Mutations in a nanobody designed against an Acholeplasmataceae N-acetyltransferase

The starting design was a nanobody (VHH) modelled against the strands and adjoining loops of an N-acetyltransferase from an Acholeplasmataceae bacterium. The structures and every effect on binding described here were computational judgements of a predicted interface, and none was measured.

Target sequence: MIKIQHQMISYELDEKVVGFITFPLIKDGVVNINQTFTHTSHRGKGIAKELMDALYIHLKENNLKAVLNCSYAVKYFERYEEKKDVLA

Starting nanobody: EVQLLESGGGLVQPGGSLRLSCAASGRIDSIYYMAWFRQAPGKERELVSEINEYGSTRYADSVKGRFTISRDNSKNTLYLQMNSLKPEDTAVYYCNAYIWTDGMMWNYWGQGTLVTVSS

Computed backbone of the complex, before any changes:
């Protein structure tokens, strides 16, 4: 189950957080996507992509822009260039 | 074996104040997110207030200006100062935290503490 908390989006199985992305606000309307995590037992299952896809929708729906400071996020937006509309 | 323990609930008259505490114990490397939720009988559990590791806070509209969330990272403790209490604030209040321990993040919940606001 994907949950969005205050400036964190998580993929949870029961109490276990098997993947998450943090995106703290750095100024009005701009977040910093600065950390990604996927537990080794769940790598290769597309969890990081599911989290970024959901985060993209969240940013669009809330009129937020993002800067990127983690390697997965950089690679994601290089691969999905049509989604760069949320980048600051 | 991380545990969250709420305290500070009780019976209070309308207009009164209470301060809730939630102490996190066990092996804790860091705490990313802490929140207070509440559940009144026959109602869904609802977010009351939340605070992230950077100290940024949010409040439900129904409690803005009356409740103040804070955390003491040196004690791994979350607080909720509740002022100007109303009968509709009556609920079981739950502590929620996302905690790093042993190379993993976990979503923990406390047992709850009852707040009753009535004359």

Numbering ran sequentially along each chain, without an antibody numbering scheme. The binder's CDR3 lay along the target, with M105 and N107 pairing backbone to backbone with target V17 and E15. Binder Y98 reached target Q5, M8, E12 and V17, and W100 rested on target F20 and F37. In CDR1, Y32 covered target M8, F20 and T22, while CDR2 gathered around target H6. Each candidate was built on the baseline, meaning the best design so far, and compared with it. All mutations were in the binder.

With W100Y+N107H engineered into CDR3, the target was predicted to find the binder a looser partner. W100 had rested on the target's phenylalanines, and N107 had hydrogen-bonded to target E12. Tyrosine offers a smaller, more polar ring, and histidine places its donors differently, so either may have fitted less well. No reliable pose emerged to tell which, and the starting design remained the baseline.

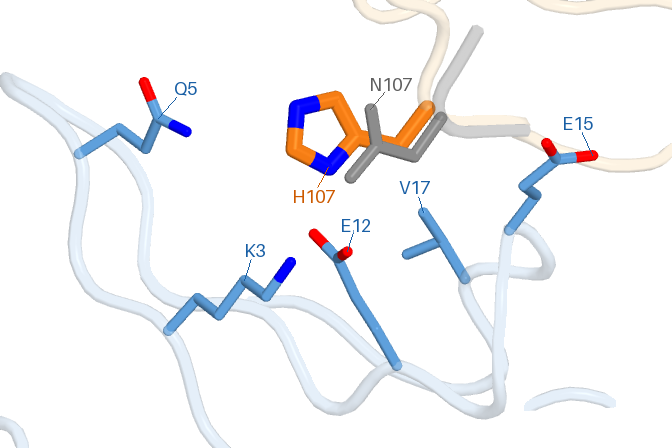
N107H near target Q5, E12, E15 and V17, with the old side chain gray, the new one orange and target residues blue. Only one of the repeated predictions is pictured each time, with dashes for its possible hydrogen bonds; the text follows the consensus of the predictions, so the two can differ.

Where Y32M+Y98W was made, predicted affinity fell sharply. The candidate could not be placed with confidence and was dropped. Both tyrosines had combined packing with hydrogen bonds, Y32 to target Q35 and Y98 to target Q5 and E12. Neither replacement has a hydroxyl, and tryptophan adds bulk, which may have disrupted that mixed polar and nonpolar fit.

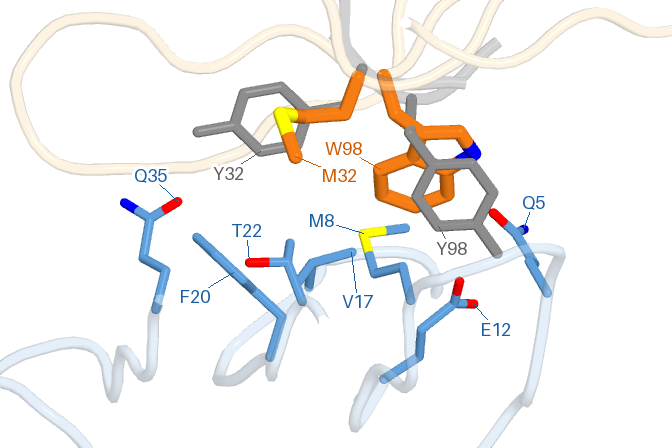
Y98W and Y32M near target Q5, M8, E12, F20 and Q35.

Once Y54K+T57L was introduced in CDR2, binding was expected to stay about level with the baseline. Y54 had leaned on target P24 and T57 had grazed target H6, whereas neither replacement held a steady contact. Binder Y32 left target F20, but Y33 and E50 gained hydrogen bonds to target Q5 and H6, perhaps compensating. The baseline was unchanged.

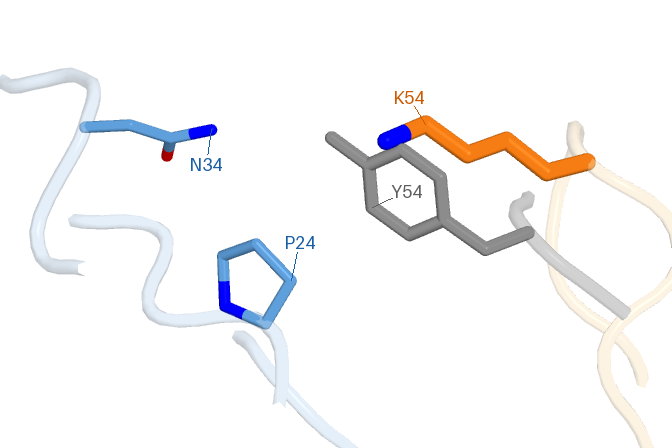
Y54K near target P24 and N34.

With Y33I+G103S, the target was predicted to gain a tighter partner. In CDR1, the smaller I33 kept tyrosine's contact with target H6 but gave up Q5. The binder's own framework F37 now packed against both, and E50 hydrogen-bonded to H6. In CDR3, where glycine had made no lasting contact, S103 bonded to target H39 through a backbone hydrogen bond. These gains apparently outweighed the loss of binder N52's contacts with target H6 and Q7, and of Y32's with target F20. Neither mutation could be credited alone, and the pair became the baseline.

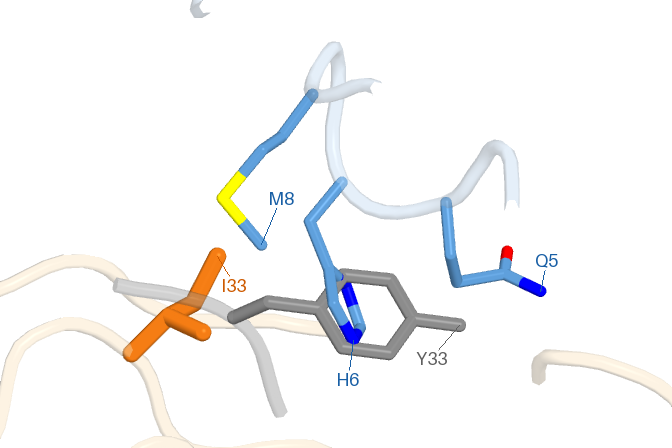
Y33I near target Q5, H6 and M8.

Where I33Y+M105L was made, computed affinity dropped steeply. No dependable pose was found, and the baseline stood. I33 had touched target H6, and M105 had lain against target V17 and F20. Tyrosine at 33 had been workable in the starting design, so suspicion fell on leucine, whose branched side chain may not settle where flexible methionine did.

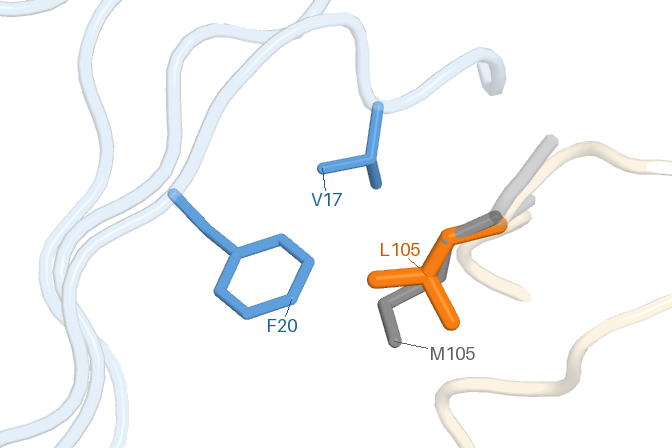
M105L near target V17 and F20.

Once M104L+M105L was introduced, binding was expected to decrease greatly relative to the baseline. These CDR3 methionines had contacted target H39 and target V17 and F20, respectively. The leucine pair gave no trustworthy pose and was discarded. Since leucine is also hydrophobic, shape and reach seemed the likelier problem.

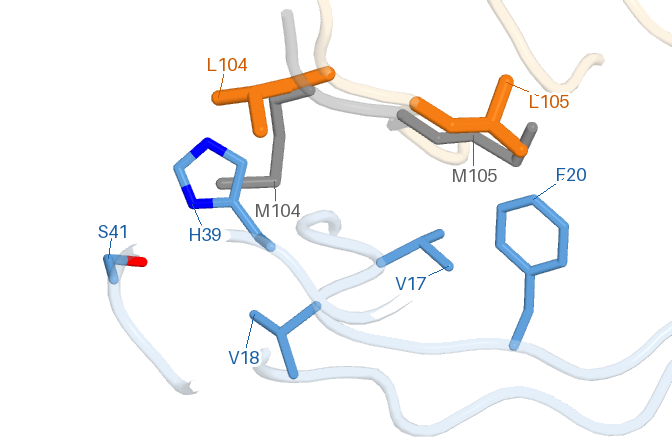
M105L and M104L laid onto the earlier design's pose, near target V17, F20 and H39.

With Y32E+Y98S, the binder was predicted to be a much looser partner. Y32 had covered target M8, while Y98 had spanned target H6, M8, E12 and V17. Glutamate would put charge beside a nonpolar methionine, and serine is probably too short to reach E12. The placement was too uncertain to confirm either idea, and the baseline was kept.

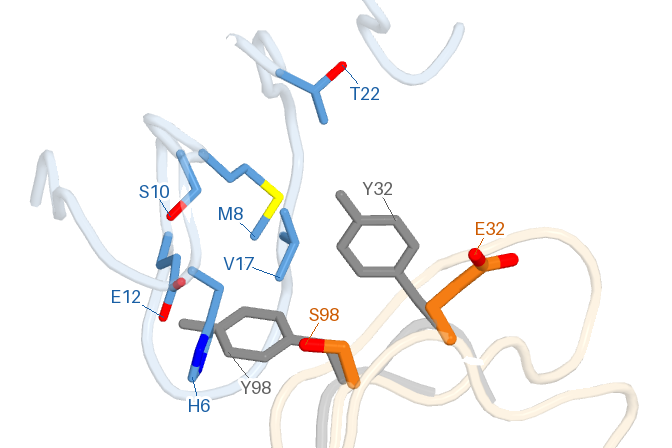
Y98S and Y32E laid onto the earlier design's pose, near target H6, M8, E12 and V17.

Where S30K+N96H+Y98K was made, predicted affinity climbed. In CDR3, K98 replaced tyrosine's hydrogen bond to target E12 with a salt bridge, hydrogen-bonded to target Q5 and packed against Q5 and M8. Lysine plausibly suited this spot because its carbon chain can lie on methionine while its charged tip meets glutamate. H96 bonded to target Q5, where asparagine had bonded to H6. K30 in CDR1 only brushed target Q35, where serine had made no steady contact.

The pose also shifted. Binder Y32 regained target F20 and Q35, I33 moved from target H6 to Q5, and framework F37 lost both. The salt bridge was an attractive explanation but was not isolated, and all three mutations entered the baseline.

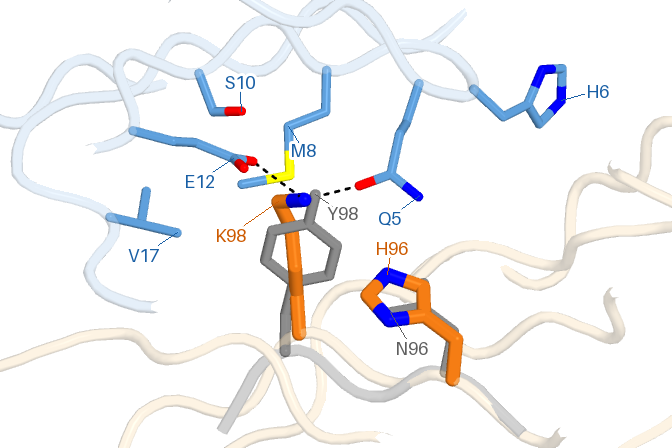
Y98K and N96H near target Q5, H6, M8 and E12.

Once K30E+Y32G was introduced in CDR1, binding was expected to fall far below the baseline. The candidate had no reliable pose and was set aside. K30 had hardly engaged target Q35, whereas Y32 had bonded to it and covered target M8, F20 and T22. Removing that whole ring seemed the likelier cause, although the charge reversal could have contributed.

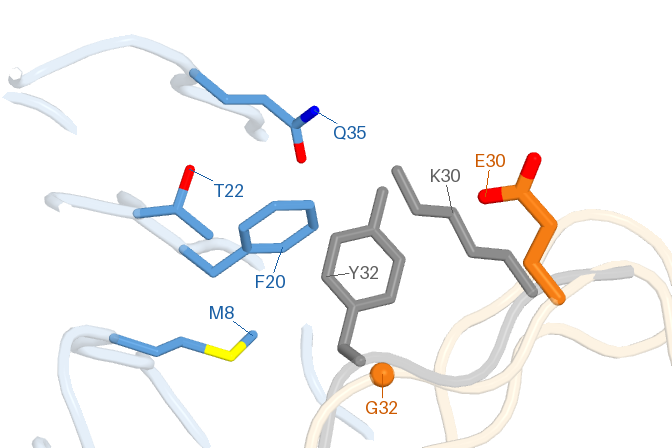
Y32G and K30E laid onto the earlier design's pose, near target M8, F20, T22 and Q35.

With S56R+M105Y+W106Y, the target was predicted to find the binder a far looser partner. S56 in CDR2 had hydrogen-bonded to target H6, M105 had fitted against target M8, V17 and F20, and W106 had lain along target E15 and K16. The changes added bulk at 56 and 105 and shrank the ring at 106. Without a credible pose their effects could not be separated, and none was retained.

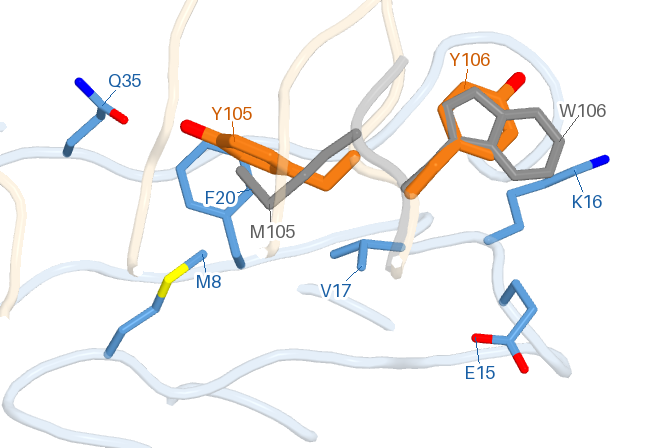
M105Y and W106Y laid onto the earlier design's pose, near target M8, E15, K16, V17 and F20.

Where R58Y+K98G was made, modelled affinity slipped a long way. R58 in CDR2 had packed against target H6, and K98 had tied together target Q5, M8 and E12. Glycine can supply neither a salt bridge nor side-chain packing, which probably mattered, though the pose was unresolved and tyrosine's share was unknown. The baseline stayed.

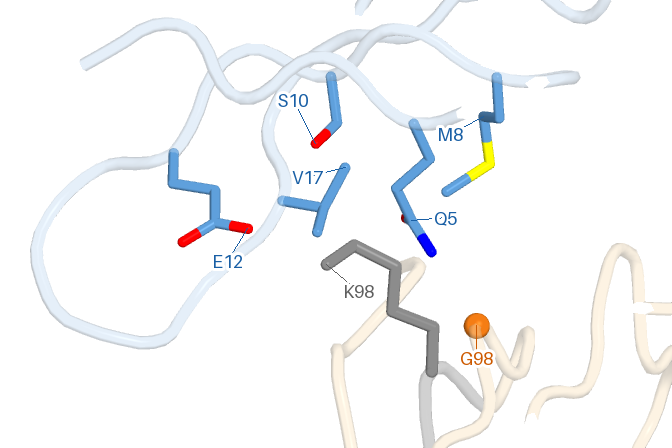
K98G near target Q5, M8 and E12.

Once Y32L+S56L was introduced, binding was expected to decrease markedly. Leucine could reproduce neither Y32's hydrogen bond to target Q35 nor S56's to target H6, and it lacks a flat ring to spread over target M8 and F20. No convincing pose was obtained, and the candidate was dropped. Methionine, glutamate, glycine and leucine at 32 had now all fared poorly, though always alongside another mutation.

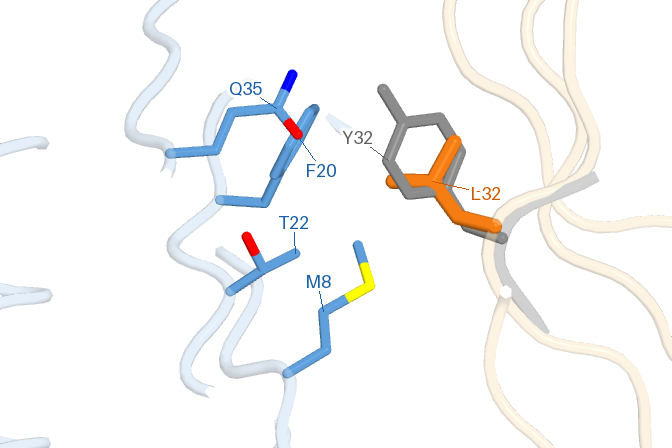
Y32L near target M8, F20, T22 and Q35.

With Y54D+H96N+M105L, the binder was predicted to be a much looser partner. L105 kept the backbone pairing with target V17 and the packing on V17 and F20, but lost methionine's contact with target M8. D54 only skimmed target Q7 and P24, where tyrosine had packed on P24 and bonded to target N34. N96 lost histidine's hydrogen bond to target Q5, and binder N52 lost its bond to target Q7. Modest new packing by I33 and K98 apparently did not offset these losses, so the baseline held.

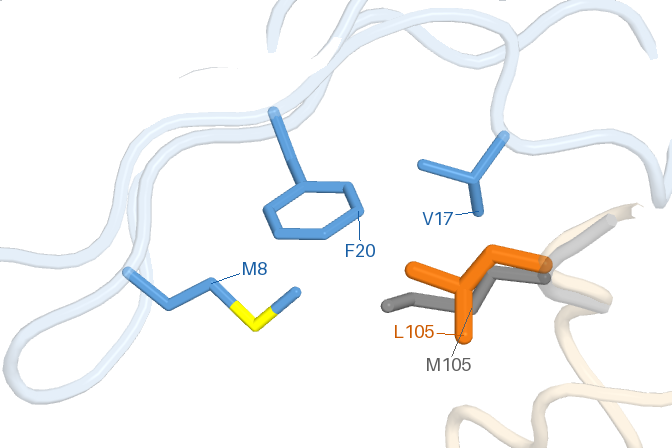
M105L near target M8, V17 and F20.

Where S56G+M105Y was made, predicted affinity slipped. Y105 kept methionine's contacts with target M8, V17 and F20, so its own contacts did not explain the decline. G56 lost serine's hydrogen bond to target H6, while binder N52 gained one to the H6 backbone. Binder Y32 left target F20 and Q35, bonding instead to the Q7 backbone, and I33 traded target M8 for H6. The ring at 105 may have displaced CDR1 from the shared nonpolar patch. The pair was not adopted.

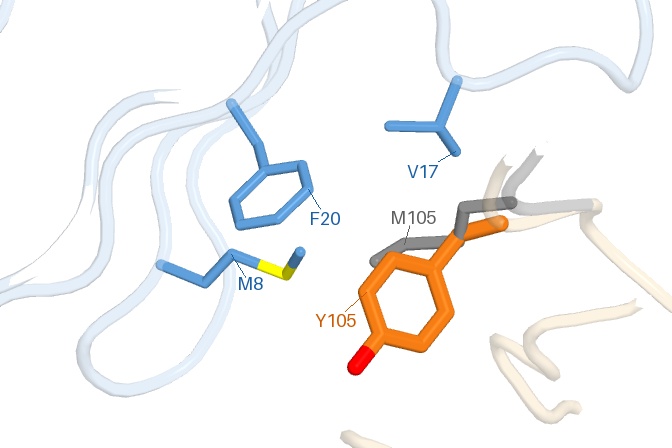
M105Y near target M8, V17 and F20.

Once R58P+S103N+N107R was introduced, binding was expected to drop well below the baseline. R107 kept the backbone pairing with target E15, turned the hydrogen bond to target E12 into a salt bridge and reached the target D14 backbone. N103, like serine, made only glancing contact with target H39. P58 still touched target H6, but binder N52, S56 and T57 all lost contacts with it. Proline may have distorted CDR2, and the added salt bridge did not rescue the candidate, which was discarded.

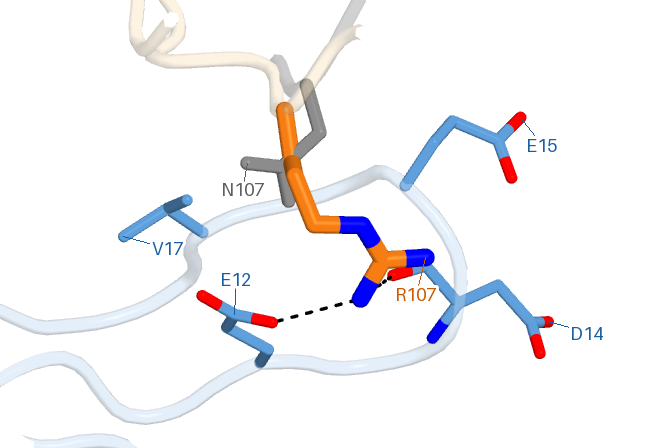
N107R near target E12, D14, E15 and V17.

With Y54D+M104L+M105L, the target was predicted to find the binder a far looser partner. The mutations removed the ring that had met target P24 and N34, the methionine on target K16 and H39, and the methionine on target M8, V17 and F20. No firm pose remained, and the baseline was kept. Every candidate carrying L105 had fared much worse, consistent with a need for methionine's reach, although leucine was never tested alone.

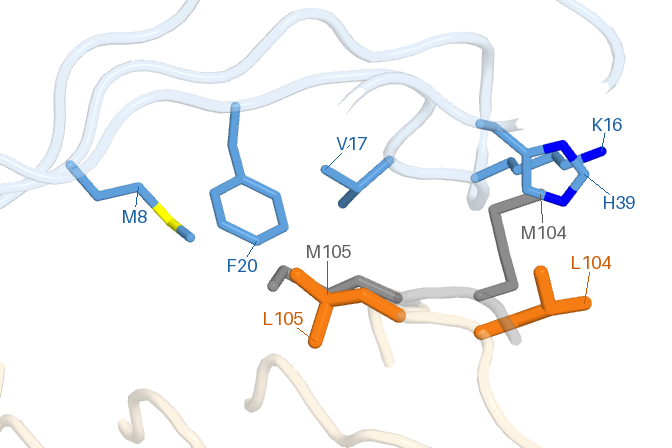
M105L and M104L near target M8, K16, V17, F20 and H39.

Where S56G+W100M was made, predicted affinity climbed. M100 kept tryptophan's contact with target F37 but released F20. G56 barely met target H6, and binder N52 again bonded to the H6 backbone, giving up its packing there. Binder Y32 lost its hydrogen bond to target Q35. The contacts did not readily explain the gain, though a flexible methionine may have let CDR3 settle more easily. S56G had also appeared in a weaker candidate, which hinted at the importance of its partner mutation without isolating it. Both were carried forward.

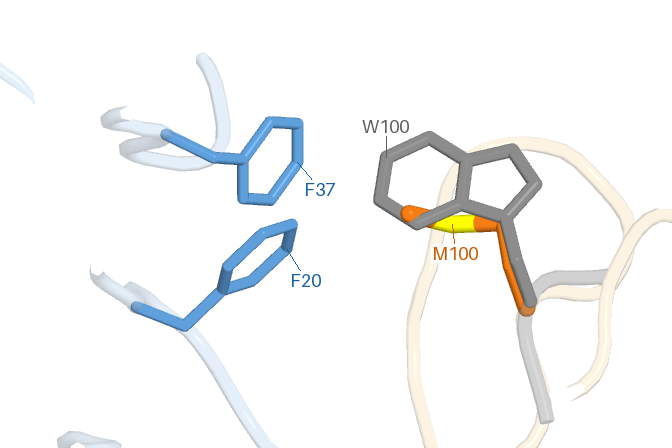
W100M near target F20 and F37.

This candidate was the overall best, carrying S30K+Y33I+S56G+N96H+Y98K+W100M+G103S. It had a confidently modelled interface and was predicted to bind far better than the starting design.

Final nanobody: EVQLLESGGGLVQPGGSLRLSCAASGRIDKIYIMAWFRQAPGKERELVSEINEYGGTRYADSVKGRFTISRDNSKNTLYLQMNSLKPEDTAVYYCHAKIMTDSMMWNYWGQGTLVTVSS

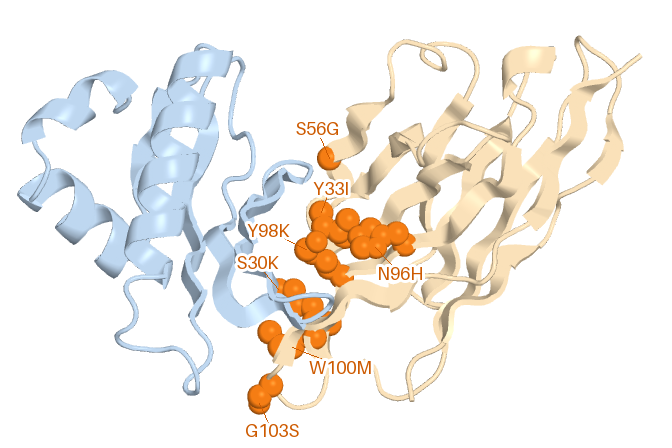
The final complex, with the target pale blue, the binder pale orange and side chains that differ from the start as orange spheres.

For this target, the predictions favored a CDR3 that paired its backbone with target V17 and E15 through binder positions 105 and 107. The nonpolar patch of target M8, V17 and F20 was best covered by unbranched M105 and aromatic Y32, with compact I33 alongside. Target Q5 and E12 suited polar partners, particularly a long, positive K98 supported by H96 and N107. Flexible M100 and M104 served target F37 and H39, and W106 lay along target E15 and K16. Around target H6 and Q7, the favored CDR2 offered hydrogen bonds from E50, N52 and the T57 backbone, with a small residue at 56.

The predictions disfavored candidates that replaced Y32, put leucine or tyrosine at 105, placed a tiny residue or tryptophan at 98, enlarged 56 or introduced proline at 58. Because mutations always came in combination, these preferences remained inferences about individual positions.